# Designing a minibinder against a DUF1349 protein

The target was a DUF1349 domain-containing protein from Mariniphaga, or possibly one domain of it.

Target sequence: MNPDHFYWINPPRKYELNEGILTVQTDSETDFWQRTYYEFSNSNAPAWLTKITGDFTFSVKTAFNTRNRYDQCGVLLYIDDENWVKVSIEHENEQFARLGSVVTNLGFSDWATTDIPFPVHKMNYRLSLRGQDILVENAAQSEAFRQMRIAHLHKSVQNAGVGIYACSPLDSSFEAAFSNFKMGPCAWVEH

The site lay mostly on strands, where Ile21, Ala63, Phe64 and Ala177 offered nonpolar surface. Polar and charged residues, including Glu16, Glu19, Asn65, His121, Lys122 and Glu175, completed it. The binder was a helical protein of 89 residues.

Starting sequence: SSSSSSGGRGELERLLLVAELLFDADEFESLEAFEDWLAALIDADDDAPLAGLSPAQQRLVRRARRAHRREHGGESAADYFARRRAARR

Structure prediction before any mutation:
């Protein structure tokens, strides 16, 4: 992976890229969400992205010390503020966190979650694009990737970016670290 | 309601997350085993224990040694990690 091909949207106040590992300190009151249920729109979270060129598979390892409700970091596929996909473990409380994805088409977010035990401090993600369809996968520790979400993006992905994001929707901050960035031909196997 | 929580503390805490990725901490028996191993590297006063590590891993340990001395120099890294684990309860 060539870091010179990555760009920031909403650059964070503090980050470091060193030895192929990116760390981000999240800024307070940052999020990606569009309208659904909560009736607000926010697209101010930092994301470090590379432009896509056709079908692909992207993967990354994440480590984090989330502290407060909604603290999250993970993968973002971003077309514009009203069309994107985010994938993360989102902190809830001292008992559990939410492994989940949000697919936002045409300004409306669709959130799917599974509760997982806390503490949790690492997760690996893989996101594949095939035409306008996505596959999201996760892998805890050294486990094989498992399917998490399939979805369709209604707006063209021709100019989209894919990469990572990190945010703290409340008055909070935490450290997120990202490594083993891989981008290559789509590895989505038919079943 | 307002929150007084803040994330992200000192350089050492950031470097510990980097270490979990750079040393592939998942291959250890537990997080505690990884932390004990890393604490021994930080507490050592020479480079002999680093000889089997990659250059990037050695640089990380040296950064962590400096951050530990600066931020917590009154205690060993082993004691710091034990106190840190106790506080998470």

All structures and changes in binding were computed, and none was confirmed by measurement. Each trial was compared with its parent sequence, the best design up to that point.

## Trial 1

L17V/E32D came out ahead in the prediction and became the parent sequence. In binder helix 1, Leu17 had rested against the target's Ala63, Phe64 and Glu175. Valine traded Ala63 for Asn65 and Ala177, suggesting that a compact, branched side chain fitted well. Position 32 made no lasting target contact either way, though neither substitution was tested alone.

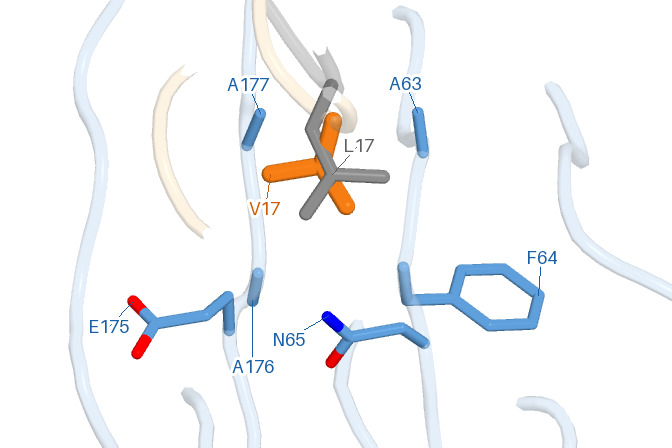
L17V near target Ala63, Phe64, Asn65, Glu175 and Ala177, with the old side chain gray, the new one orange and target residues blue. Each close-up shows one of several predicted models, with close polar atoms joined by dashes; only those that persist from model to model count as bonds in the text.

## Trial 2

With R9Q/E20D, predicted affinity fell. The binder's loop residue Gln9 gained a hydrogen bond to target Asn65, while Asp20 exchanged glutamate's contacts with target His121 for a salt bridge to Lys122. Binder Arg14 also lost its hold on target Glu16 and Thr23, so the new polar contacts apparently did not repay the losses.

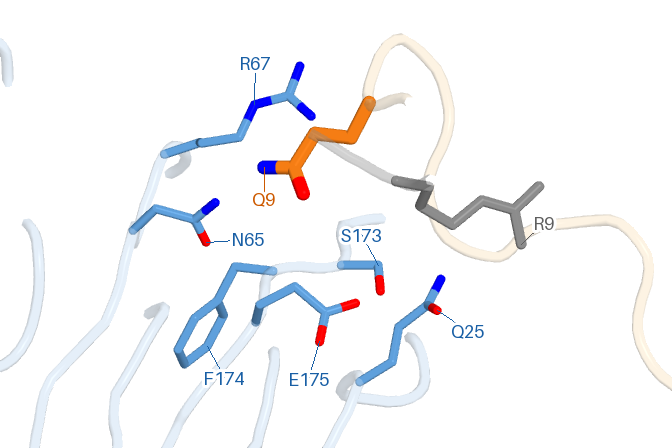
R9Q near target Gln25, Asn65, Arg67 and Glu175.

## Trial 3

E13F was predicted to bind far worse. Glu13, in binder helix 1, had only grazed target Asn65 and Glu175. With phenylalanine the complex could not be modelled reliably; a bulky ring may have been ill suited to this polar edge.

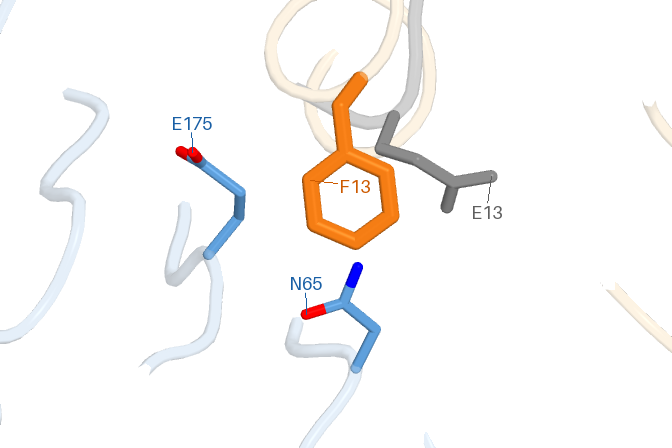
E13F beside target Asn65 and Glu175.

## Trial 4

V17A scored far below the parent sequence in the prediction. Binder Val17 had nestled among target Phe64, Asn65, Glu175 and Ala177, and alanine left the binder's placement uncertain. Removing valine's methyl branches probably took away packing that the interface needed.

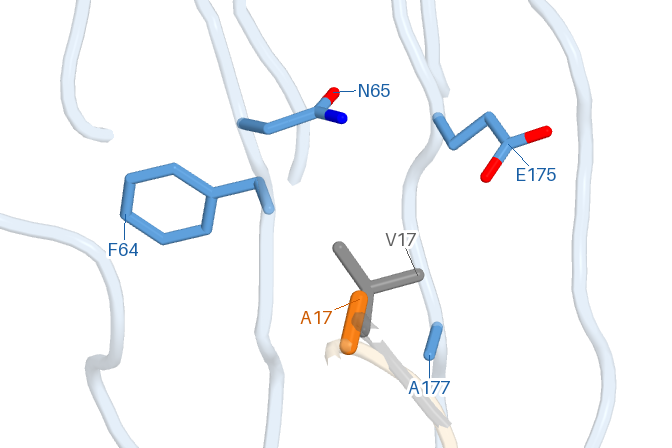
V17A among target Phe64, Asn65, Glu175 and Ala177.

## Trial 5

R59L was expected to reduce affinity. Arg59, on binder helix 3, had formed a salt bridge with target Glu19, whereas leucine found no stable partner. Losing that charge pair was the likely cost.

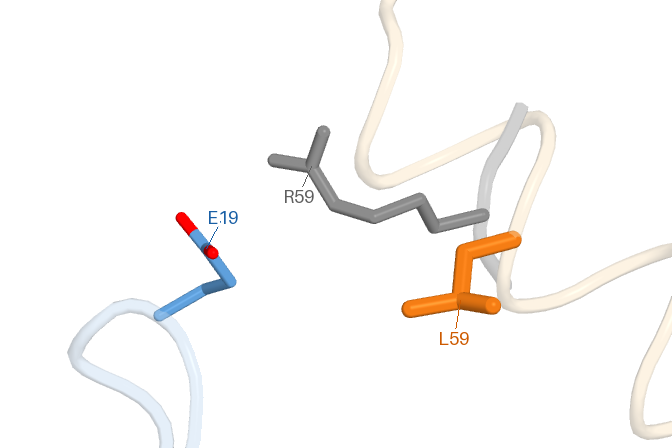
R59L opposite target Glu19.

## Trial 6

Predicted affinity fell sharply with V18W. Binder Val18, in helix 1, had leaned on target Ile21, but tryptophan yielded no dependable binding arrangement. Its large ring probably lacked room between the helix and the strands.

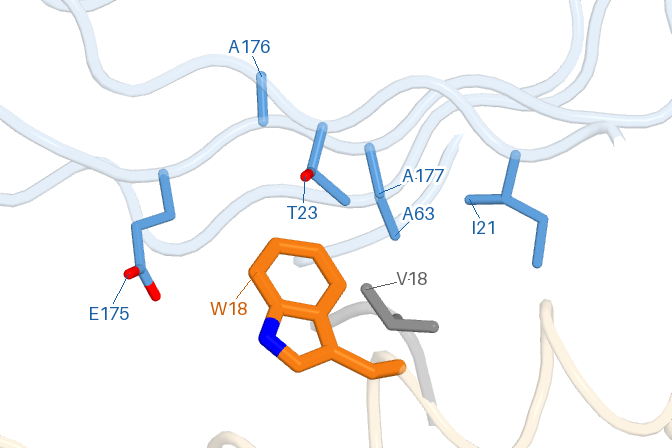
V18W near target Ile21, Thr23 and Ala177.

## Trial 7

G8L/E13P/R14F/R63K came out far behind in the prediction. Binder Phe14 spread over the target from Lys14 to Glu16 and from Thr23 to Gln25, but without arginine's salt bridge to Glu16 or hydrogen bond to Thr23. Binder Lys63 also lost its predecessor's bridge to Glu16, and binder Leu21 slipped off target Ile21 and Lys61. Proline may have strained helix 1, although no single cause could be isolated.

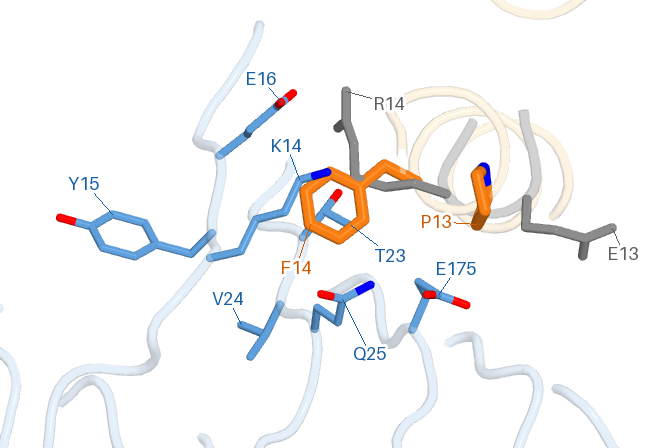
R14F and E13P near target Lys14, Tyr15, Glu16, Thr23 and Glu175.

## Trial 8

S6Y/V18I was predicted to bind much worse. Binder Ile18 kept contact with target Ile21 and reached Thr23, while the loop lost Ser6's backbone hydrogen bond to target Arg67. Binder Arg9 now lay near that same positive residue, and binder Glu20 lost its backbone bond to target Lys122. Crowding at position 18, the altered loop, or both could have been responsible.

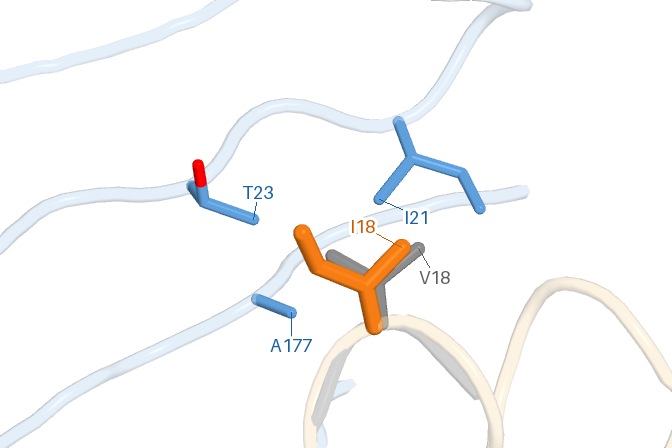
V18I beside target Ile21, Thr23 and Ala177.

## Trial 9

R14E/L21I/D26N/R88K was expected to reduce affinity greatly, and no trustworthy complex emerged. In the parent sequence, binder Arg14 and Asp26 had paired with target Glu16 and Lys122, respectively, and binder Leu21 had covered the patch around target Ile21, Ala63 and Ala177. Reversing one charge, removing another and reshaping the leucine could each have contributed.

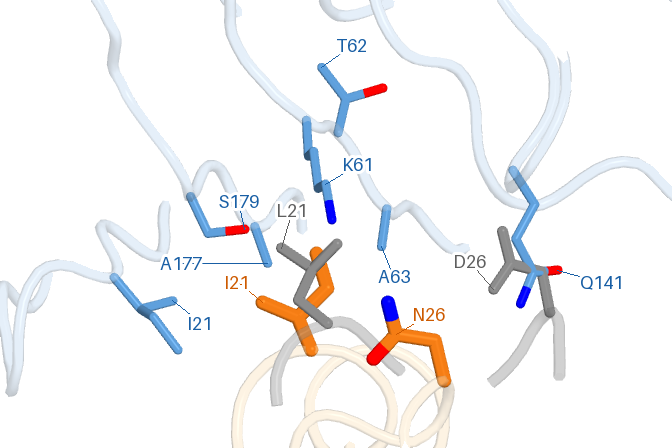
L21I and D26N near target Ile21, Ala63, Gln141 and Ala177.

## Trial 10

E20S/R59A scored below the parent sequence in the prediction. Binder Ser20 kept the backbone hydrogen bond to target Lys122 but lost glutamate's contacts with His121. Binder Ala59 gave up the salt bridge to target Glu19, a loss that, judging from trial 5, might alone have explained the decline.

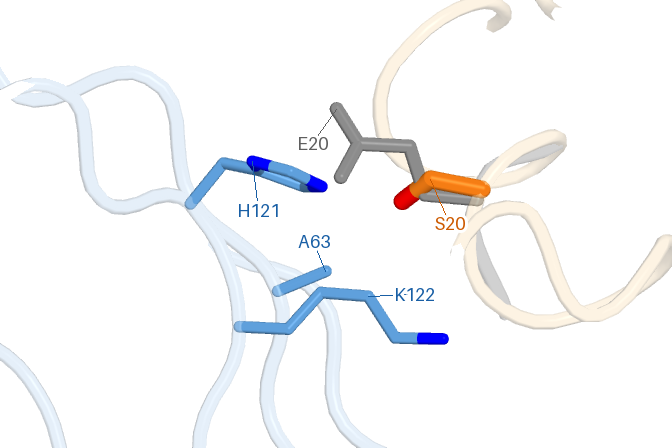
E20S near target Ala63, His121 and Lys122.

## Trial 11

Predicted affinity rose with V18A, which was carried forward. Alanine only brushed target Ile21, Thr23 and Ala177, yet binder Glu13 gained a hydrogen bond to target Asn65 and settled against Glu175 despite their like charges. The smaller residue perhaps let helix 1 seat better, consistent with the poor showing of the tryptophan and isoleucine variants.

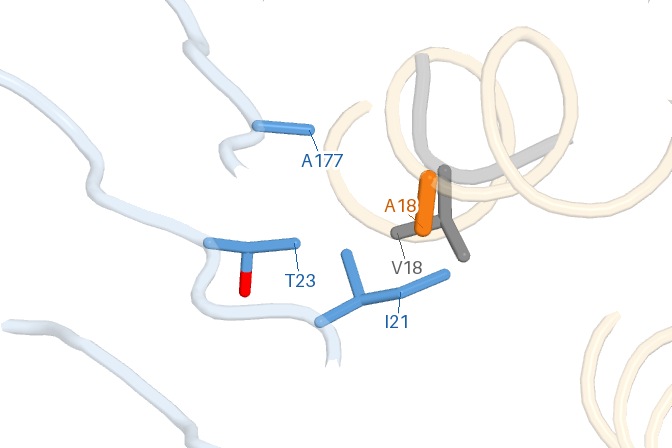
V18A beside target Ile21, Thr23 and Ala177.

## Trial 12

R14K/R59A was predicted to bind worse. Lysine at binder position 14 preserved the salt bridge to target Glu16 but lost the hydrogen bond to Thr23 and the contact with Glu175. Arginine's broad guanidinium group may have served these neighbors better, but the binder's bridge to target Glu19 vanished too, so the effects could not be separated.

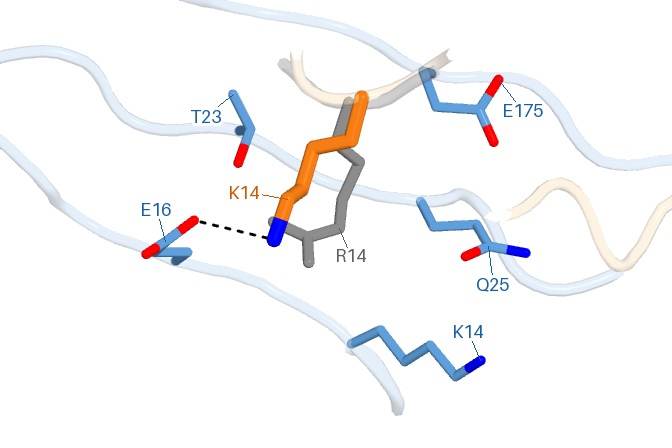
R14K near target Lys14, Glu16, Thr23 and Glu175.

## Trial 13

S3N/E13A/L21F/L22K fell far behind in the prediction. Binder Phe21 touched the same target residues as leucine had, and binder Lys22 added a salt bridge to target Glu19. However, binder Ala13 lost the hydrogen bond to target Asn65, and the binder shifted, loosening Glu20 from target His121. The larger ring may have displaced the helix, though it was never tried alone.

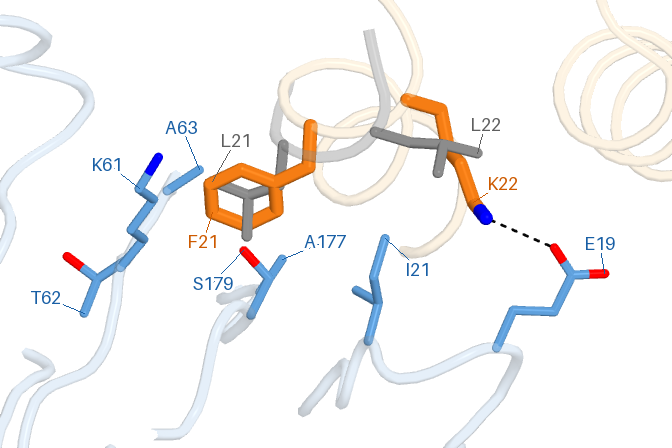
L21F and L22K near target Glu19, Ile21, Ala63 and Ala177.

## Trial 14

E20M/L22M/E27K/A77M was expected to enhance affinity and became the parent sequence. Binder Met20 gave up glutamate's hydrogen bonds but still lay against target Ala63 and His121, where a flexible nonpolar chain plausibly fitted well. Binder Met22 kept target Ile21 and reached Glu19, and binder Asp24 gained a salt bridge to target Lys122. Positions 27 and 77 made no persistent target contact, and the credit belonged to the set as a whole.

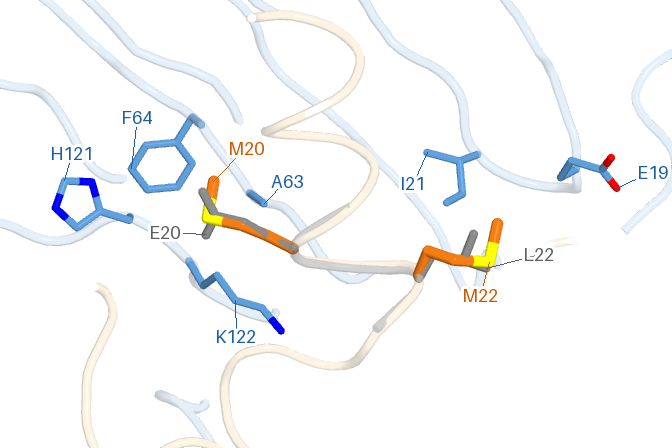
E20M and L22M near target Glu19, Ile21, Ala63, His121 and Lys122.

## Trial 15

With E13L/M20F, predicted affinity dropped steeply, and the binder could not be placed with confidence. Leucine removed the side chain that had hydrogen-bonded to target Asn65, while phenylalanine put a rigid ring where methionine had met target Ala63 and His121. Either might have disturbed helix 1.

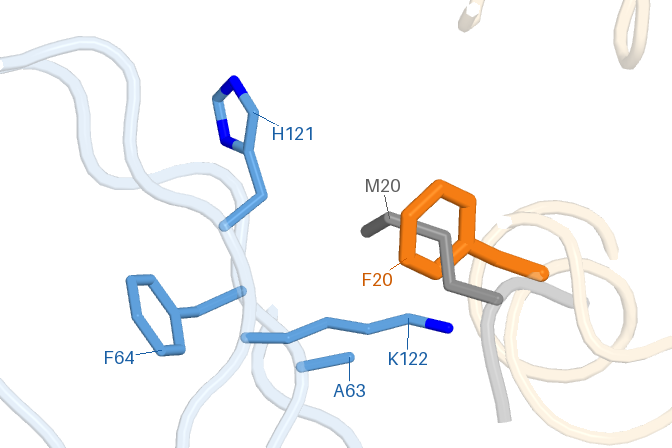
M20F near target Ala63, Phe64, His121 and Lys122.

## Trial 16

R88E left predicted affinity about the same and was not kept. Arg88, in binder helix 4, had touched target Glu94, whereas glutamate made no lasting contact. That interaction evidently mattered little.

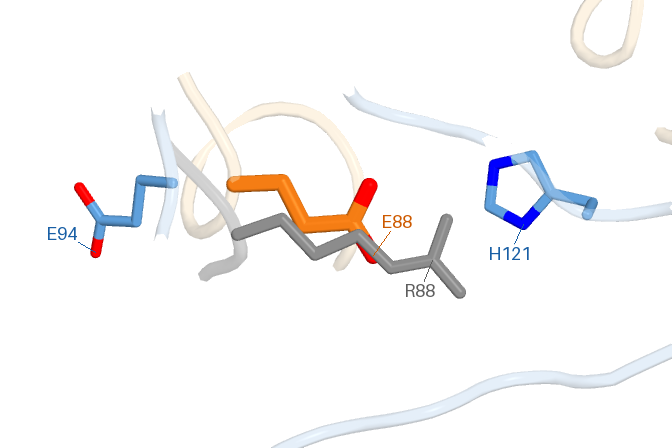
R88E near target Glu94 and His121.

## What the predictions favor

The best design came from trial 14 and carried L17V/V18A/E20M/L22M/E27K/E32D/A77M. It was predicted to bind far better than the start, with a confidently modelled interface.

Final sequence: SSSSSSGGRGELERLLVAAMLMFDADKFESLDAFEDWLAALIDADDDAPLAGLSPAQQRLVRRARRAHRREHGGESMADYFARRRAARR

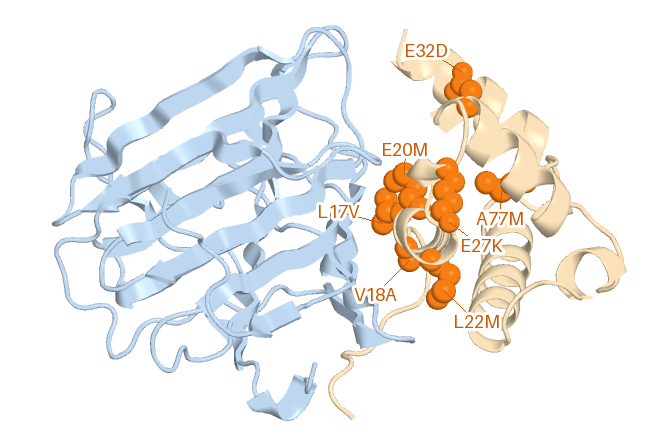
The final complex, with the target pale blue, the binder pale orange and side chains that differ from the start as orange spheres.

Binder helix 1 carried the interface. The predictions favored valine at position 17, against target Phe64 and Ala177, a small alanine at 18, and leucine at 21 over target Ile21, Ala63 and Ala177. Flexible methionines suited positions 20 and 22, although they were tested only as part of a group.

Around this core, the favored design kept polar partners: binder Glu13 with target Asn65, binder Arg14 with target Glu16 and Thr23, binder Arg59 and Arg63 with target Glu19 and Glu16, respectively, and binder Asp24 and Asp26 with target Lys122.

Single substitutions argued against an aromatic ring at binder position 13 or 18, shrinking 17 to alanine, and removing the charge at 59. Combined substitutions suggested, less firmly, avoiding rings at 20 and 21 and leaving Arg14 in place.